Reshaping a nanobody against a metallo-beta-lactamase domain protein

The target is a metallo-beta-lactamase domain-containing protein from Anaerolineales.

Target sequence: MRSSSLFTIVDVGYRSTHYWVISAGRSRFLVDIGWPGTLGMMKTNLKKMGMALNEIRYAMATHYHMDHAGLAEELKREGVPLLVLDVQVSAIPLMKMWMKPQDHYVEITDEGNVVITAA

Starting nanobody, numbered sequentially along the chain: QVQLVESGGGSVQAGGSLRLSCAASGSIPSDWWMGWFRQAPGKEREGVAALLKSSGYTYYANSVKGRFTVSLDNAKNTVYLQMNSLKPEDTALYYCAAFRLTSTSSGSIDDINYWGQGTQVTVSA

Modelled complex:
Amino acid sequence: MRSSSLFTIVDVGYRSTHYWVISAGRSRFLVDIGWPGTLGMMKTNLKKMGMALNEIRYAMATHYHMDHAGLAEELKREGVPLLVLDVQVSAIPLMKMWMKPQDHYVEITDEGNVVITAA
Amino acid sequence: QVQLVESGGGSVQAGGSLRLSCAASGSIPSDWWMGWFRQAPGKEREGVAALLKSSGYTYYANSVKGRFTVSLDNAKNTVYLQMNSLKPEDTALYYCAAFRLTSTSSGSIDDINYWGQGTQVTVSA
Repeated sequence: MRSSSLFTIVDVGYRSTHYWVISAGRSRFLVDIGWPGTLGMMKTNLKKMGMALNEIRYAMATHYHMDHAGLAEELKREGVPLLVLDVQVSAIPLMKMWMKPQDHYVEITDEGNVVITAA
Repeated sequence: QVQLVESGGGSVQAGGSLRLSCAASGSIPSDWWMGWFRQAPGKEREGVAALLKSSGYTYYANSVKGRFTVSLDNAKNTVYLQMNSLKPEDTALYYCAAFRLTSTSSGSIDDINYWGQGTQVTVSA
């Protein structure tokens, strides 16, 4: 396959929130992650843009709120690892502390996370 | 040994504003959170807003997002909660808290290291 010279950014957002797929060559990264229980909506929007979930190498959240990180553990279970900035690690258990049973949040565990150092 | 002292509670009509203050009497490390929890009668204590001292990173409950603002004055060792567009359902005893979270923290309210005494906020229809 001829290597793409394009660096693309695609919006796959829903519920009035933007979720970005950044592609460079064969590498795709998801920036921001949807609401708990919305895996189907994410897959649908990826498919509309000619992409599949298994093409995403990593996902990351800009901040750990329900609408930006709520789907993260569900994505990890689908084989999409979570990149976590070391300065944001403490926000993950805070997210659980604020969630209620009706949010249907699947708790983000530390298993399978890739913790990276912020410069 | 840290003491947290809240002030600024009171009664207000719906749509009104209040500003809560929480002064810390001791050193709170930079990798700790400071924030606000609330408890209405017959309900569990719930998180409202929190701020990570080192970065200023903030977290808000969905029910208050856009209406409440948490901020920190490091020089005064004081965290604030600006509460705008208050609703009767915001009526609660508001507690200041200081706490450290790590990757192994449970995420339960038992992770809170220091609590204030609470300050009452009452919002009438």

Every structure and change in binding described here comes from computational prediction, with nothing measured in the lab.

Q: If the binder carried methionine in place of Tyr59, in CDR2, would its predicted binding get stronger?

A: Yes, it is predicted to get stronger. The tyrosine hydrogen-bonds to the backbone of target Tyr64 and lies against the target's Tyr64, His65, Leu94, Met95 and Trp98. Methionine gives up the hydrogen bond and the His65 contact, keeps the rest and reaches target Ala91. A flexible, nonpolar chain may fit this largely hydrophobic patch better than a rigid ring. This mutant becomes the incumbent, the design to build on and beat.

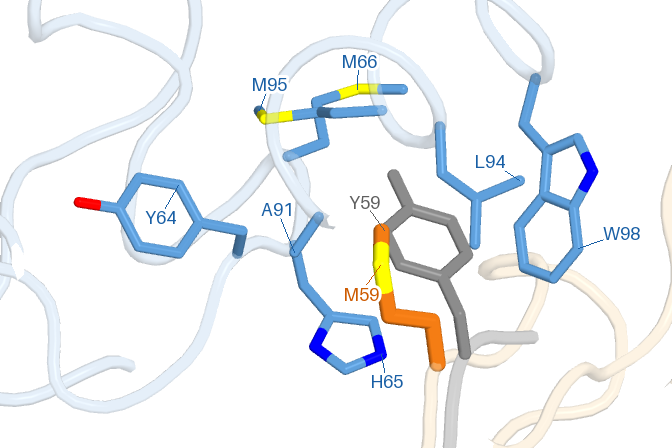
Methionine (orange) in place of Tyr59 (gray), with target residues in blue, including Tyr64, Ala91, Leu94, Met95 and Trp98. Throughout, dashed lines are the polar contacts of just the one model drawn; only those that persist from model to model count as bonds in the text.

Q: What is the predicted impact of tyrosines in place of Ser103 and Ser105, with phenylalanine in place of Gly107?

A: Predicted binding strength falls steeply. In the incumbent's CDR3, Ser103 grazes target Val89 and Asp110, Ser105 rests on target Pro93, and Gly107 shares a backbone-to-backbone hydrogen bond with target Met97. Three new rings may crowd this loop, but the mutant cannot be placed reliably, and no single replacement can be blamed.

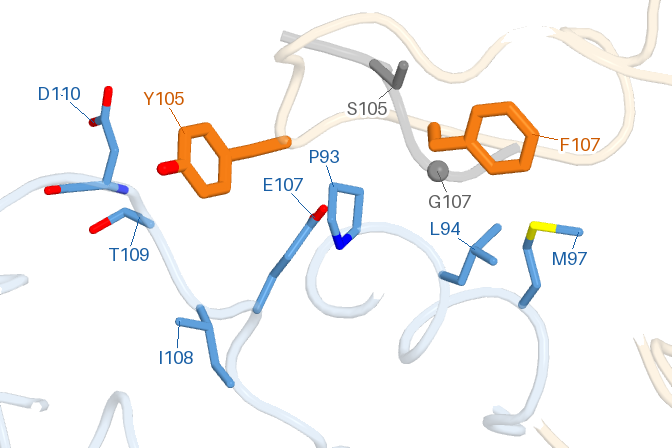
Phenylalanine in place of Gly107 and tyrosine in place of Ser105, with target Pro93, Met97 and Asp110.

Q: Would tyrosine in place of Met59, alanine in place of Gly107 and leucine in place of Ile109 be expected to mature affinity?

A: No, they severely erode predicted affinity and leave the binding geometry uncertain. Tyrosine undoes the earlier gain, alanine adds a methyl group where the binder's backbone meets target Met97, and leucine alters a CDR3 residue that only brushes that methionine. Their effects cannot be separated.

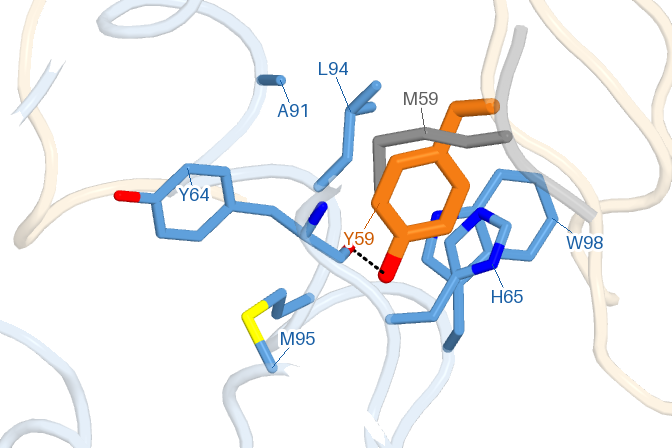
Tyrosine in place of Met59, with target Tyr64, His65, Leu94 and Trp98.

Q: If the binder carried isoleucine in place of Trp33, in CDR1, would its modelled binding get stronger?

A: No, it weakens greatly in the model, which finds no dependable arrangement for the pair. Trp33 hydrogen-bonds to target Ser90 and covers Ser90, Ala91 and Leu94 on the target's helix. Isoleucine is hydrophobic too, but it has neither a flat ring nor a side-chain hydrogen-bond donor, so one or both probably matter here.

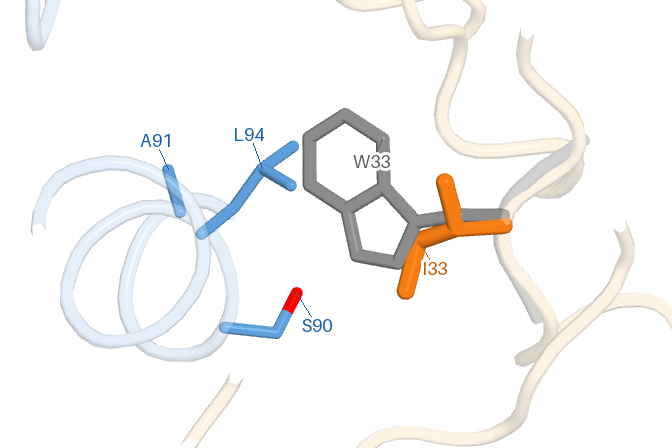
Isoleucine in place of Trp33, overlaid on the incumbent's pose, with target Ser90, Ala91 and Leu94.

Q: How does serine in place of Leu52, in CDR2, affect computed binding strength?

A: Computed binding drops sharply, and the nanobody's position becomes unclear. Leu52 only skims target Val87 and Ser90, so its contacts do not explain so large a loss. Perhaps its nonpolar bulk supports the binder's own loops in a way that a small polar residue cannot.

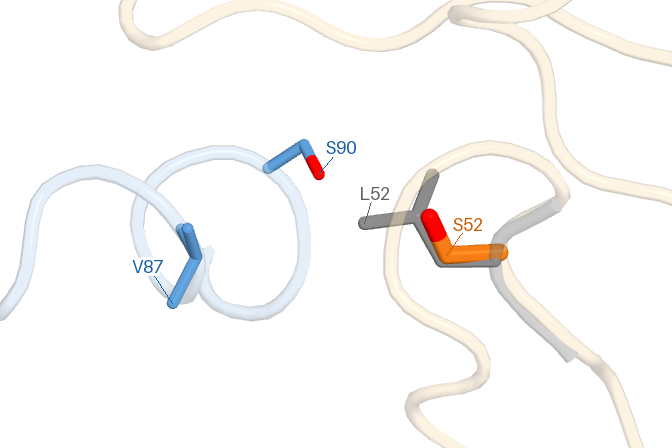
Serine in place of Leu52, with target Val87 and Ser90.

Q: Would lysine in place of Leu52, serine in place of Tyr57 and glycine in place of Ser103 count as affinity-maturing in the model?

A: No, modelled affinity erodes badly, and no trustworthy complex emerges. The binder's Leu52 and Ser103 are marginal contacts, but Tyr57, in CDR2, lies against target His63, Gln88 and Ala91 and hydrogen-bonds to the backbone of target Tyr64. Serine is probably too short to do that work, though losing Leu52 has already proved costly without it.

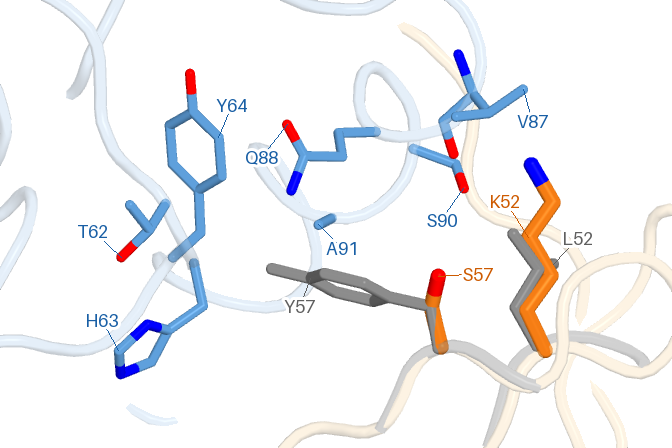
Serine in place of Tyr57 and lysine in place of Leu52, overlaid on the incumbent's pose, with target His63, Tyr64, Gln88 and Ala91.

Q: If the binder carried glycine in place of Ser103, histidine in place of Ser105 and threonine in place of Ser108, would predicted binding strengthen?

A: No, it is predicted to weaken instead. Ser105 sits against target Pro93, whereas histidine hardly meets it. Gly103 keeps a faint contact with target Asp110 but loses target Val89, and Thr108 brushes target Met97 much as serine does. Looser packing on the proline is a plausible cause, though it is not tested alone.

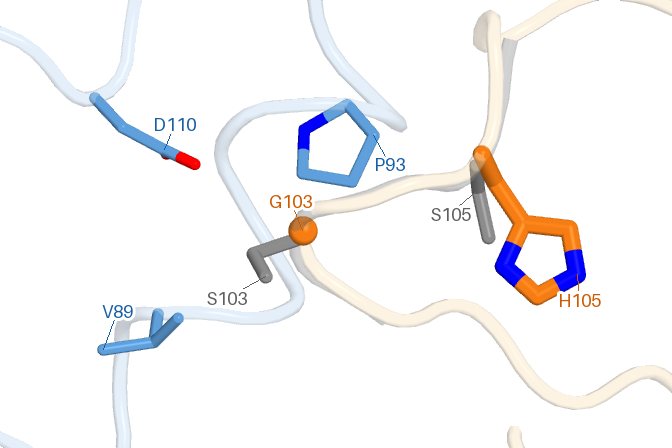
Histidine in place of Ser105 and glycine in place of Ser103, with target Val89, Pro93 and Asp110.

Q: What happens to predicted binding with valine in place of Trp33, isoleucine in place of Gly107 and tyrosine in place of Asp111?

A: It decreases greatly, and the predicted complex is too uncertain to read. Valine removes the ring that bonds to target Ser90, isoleucine adds bulk at the backbone link to target Met97, and tyrosine replaces a charged residue at the fringe of that methionine. Any of these could contribute.

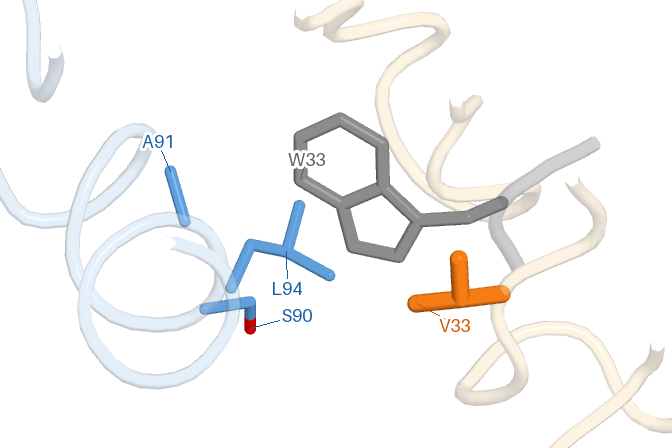
Valine in place of Trp33, with target Ser90, Ala91 and Leu94.

Q: Would asparagine in place of Thr58, leucine in place of Thr102 and tyrosine in place of Ser108 mature computed affinity?

A: No, computed affinity falls far below the incumbent's, with no settled placement on the target. The original residues make only glancing contact with target His65, Pro93 and Met97, respectively, which leaves the loss unexplained. A light contact does not guarantee room for a larger side chain.

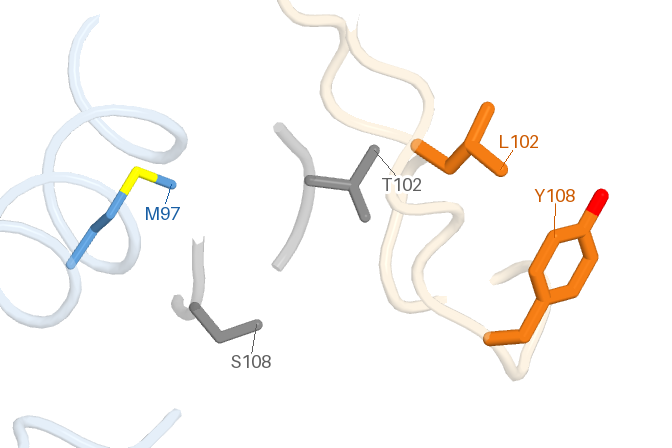
Tyrosine in place of Ser108 and leucine in place of Thr102, overlaid on the incumbent's pose, with target Met97.

Q: If the binder carried serines in place of Thr102 and Gly107, and glycine in place of Ser103, would it be expected to bind more strongly?

A: No, it is expected to bind far more weakly, in an orientation that remains unresolved. Thr102 and Ser103 scarcely reach the target, while Gly107 bonds to the backbone of target Met97. All the new residues are small, but adding one glycine and removing another may change the shapes CDR3 can adopt.

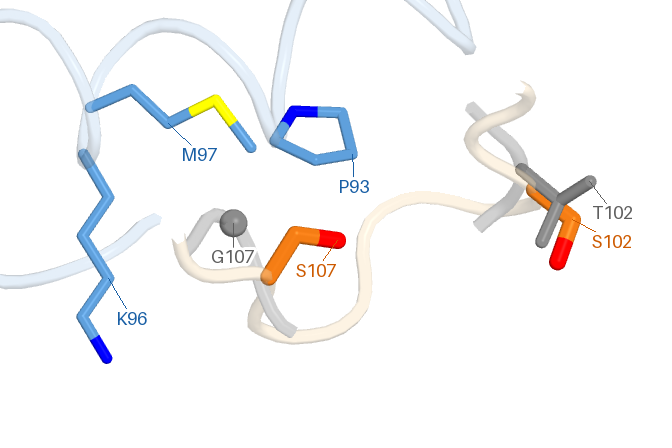
Serines in place of Gly107 and Thr102, with target Pro93, Lys96 and Met97.

Q: What is the modelled impact of tyrosine in place of Met59, proline in place of Thr102 and glycine in place of Ser103?

A: Modelled binding strength decreases heavily, and the new contacts cannot be assigned. The mutant loses the methionine that nestles against target Ala91, Leu94, Met95 and Trp98. It also sets a rigid proline beside a flexible glycine at two peripheral CDR3 positions, which might reshape the loop.

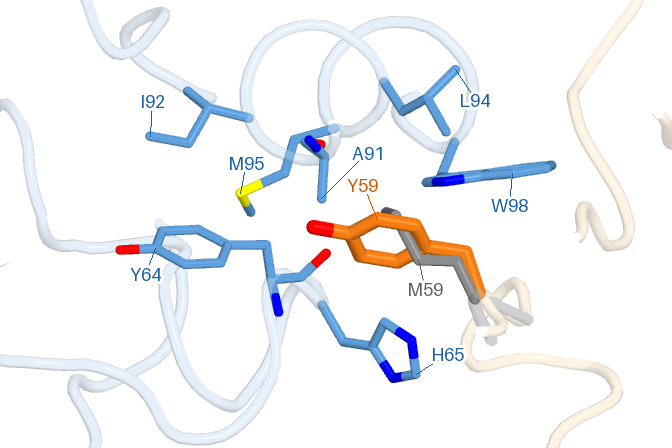
Tyrosine in place of Met59, with target Tyr64, Ala91, Leu94, Met95 and Trp98.

Q: Would isoleucine in place of Gly107, on its own, be predicted to mature affinity?

A: No, it erodes predicted affinity drastically, and the model no longer places the binder with confidence. Here the loss belongs to position 107 alone. With no side chain, glycine can approach the backbone of target Met97 closely and take unusual backbone angles. Branched isoleucine probably obstructs the approach, the bend or both.

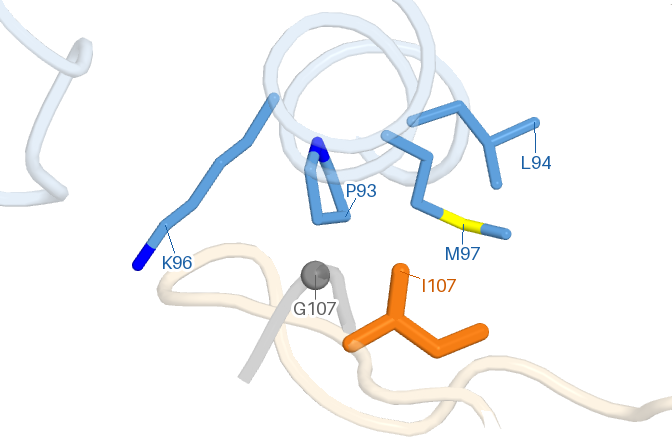
Isoleucine in place of Gly107, with target Pro93, Leu94, Lys96 and Met97.

Q: If the binder carried tyrosine in place of Trp33, valine in place of Thr58 and threonine in place of Ser108, would its computed binding get stronger?

A: Yes, computed binding gets stronger. Tyr33 lets go of target Ala91 but preserves the hydrogen bond to target Ser90 and the packing against target Ser90 and Leu94, consistent with a need for a ring bearing a polar group. Where Thr58 only grazes target His65, Val58 hydrogen-bonds to it through the binder's backbone. Thr108 lightly touches target Lys96 as well as Met97.

Nearby, binder Tyr60 loses its own backbone bond to target His65, and binder Met59 trades target Tyr64 and Ala91 for His65. The gain cannot be assigned to any one replacement, and all three pass into the new incumbent alongside Met59.

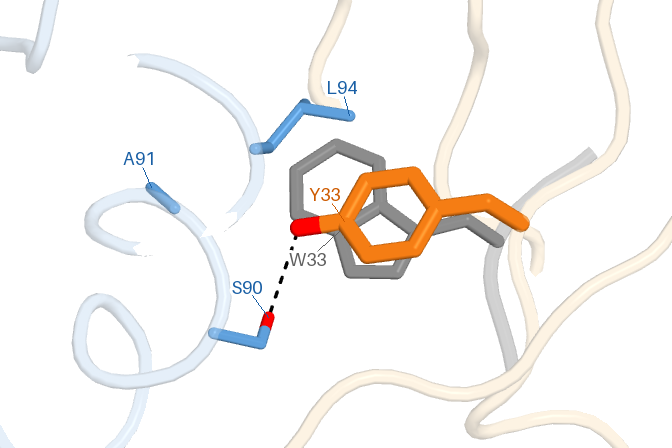
Tyrosine in place of Trp33, with target Ser90, Ala91 and Leu94.

Q: How do tyrosines in place of Leu52 and Gly107, with threonine in place of Ile112, affect predicted binding strength?

A: Predicted binding decreases steeply, leaving no reliable structure of the complex. Ile112, in CDR3, presses against target Met97, and threonine offers less nonpolar surface for that job. The tyrosines add bulk at the backbone bond to the same methionine and at a faint contact with target Ser90. Each could play a part.

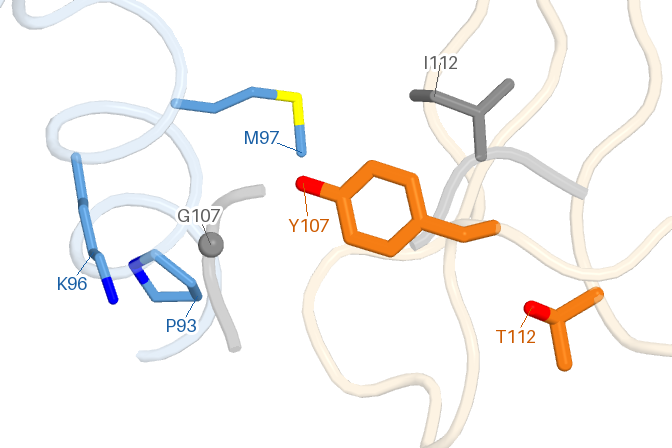
Tyrosine in place of Gly107 and threonine in place of Ile112, overlaid on the incumbent's pose, with target Pro93, Lys96 and Met97.

Q: Would phenylalanine in place of Tyr33, tryptophan in place of Gly107 and valine in place of Thr108 mature modelled affinity?

A: No, modelled affinity erodes greatly, and the fit becomes doubtful. Phenylalanine lacks the hydroxyl for bonding to target Ser90, and valine removes a hydroxyl near target Lys96 and Met97. Tryptophan at the glycine's close approach to target Met97 could be enough to explain the loss, so this mutant does not establish that either hydroxyl is essential.

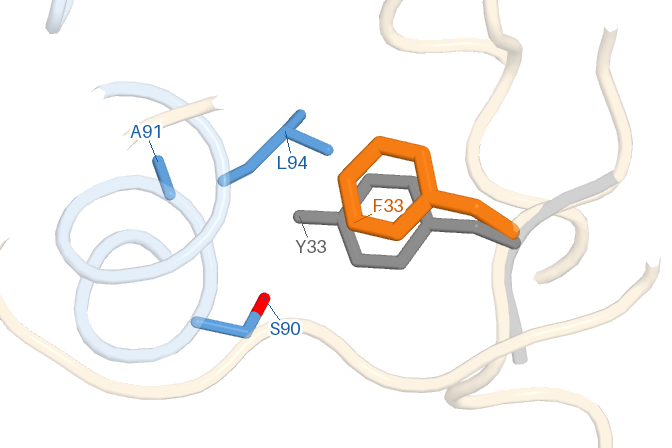
Phenylalanine in place of Tyr33, overlaid on the incumbent's pose, with target Ser90, Ala91 and Leu94.

Q: If the binder carried asparagine in place of Phe99, in CDR3, would its predicted binding get stronger?

A: No, it is predicted to weaken severely, with no convincing way of sitting on the target. Phe99 rests on target Leu94, a pairing of two hydrophobic side chains. Smaller, polar asparagine is presumably a poor cover for that leucine.

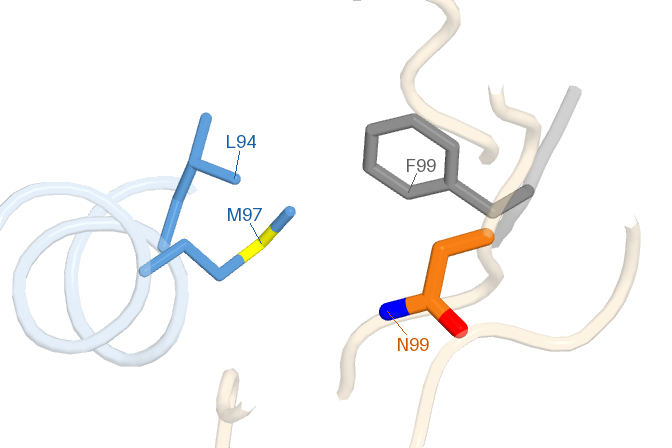
Asparagine in place of Phe99, with target Leu94 and Met97.

The best design overall carries tyrosine in place of Trp33, valine in place of Thr58, methionine in place of Tyr59 and threonine in place of Ser108. Its predicted binding is far better than the starting nanobody's, although the modelled interface is only moderately certain.

Final sequence: QVQLVESGGGSVQAGGSLRLSCAASGSIPSDWYMGWFRQAPGKEREGVAALLKSSGYVMYANSVKGRFTVSLDNAKNTVYLQMNSLKPEDTALYYCAAFRLTSTSSGTIDDINYWGQGTQVTVSA

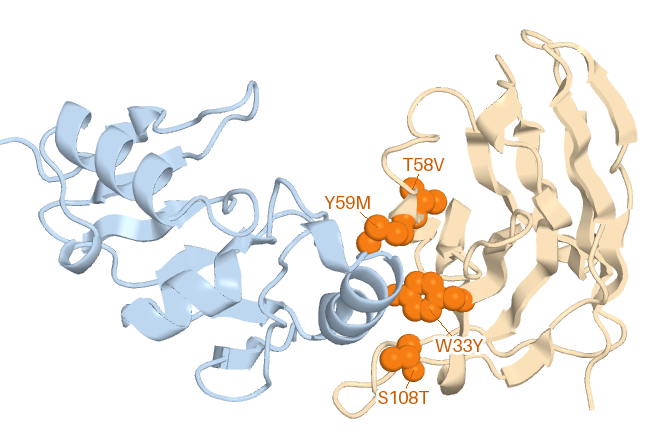
The whole final complex, with the target pale blue, the binder pale orange and side chains that differ from the start as orange spheres.

The predictions favor a binder that covers the target's helical stretch from Ser90 to Trp98 with mostly nonpolar side chains. On the binder, that means flexible Met59 against target Leu94, Met95 and Trp98, Phe99 against target Leu94, and a hydrogen-bonding aromatic at position 33 facing target Ser90. The binder's Phe37, Ala50, Leu101 and Ile112 complete the cover, though none is tested alone.

Polar contacts surround this patch in the favored model. Binder Tyr57 and Val58 bond to the target loop at Tyr64 and His65, the backbone of binder Ser106 and Gly107 meets target Lys96 and Met97, and binder Glu46 forms a salt bridge with target Lys100.

The predictions argue against an aliphatic residue at binder position 33, and against small polar residues in place of Leu52 or Phe99. They also favor leaving Gly107 alone: every mutant that gives it a side chain fares far worse, although only isoleucine is tested by itself.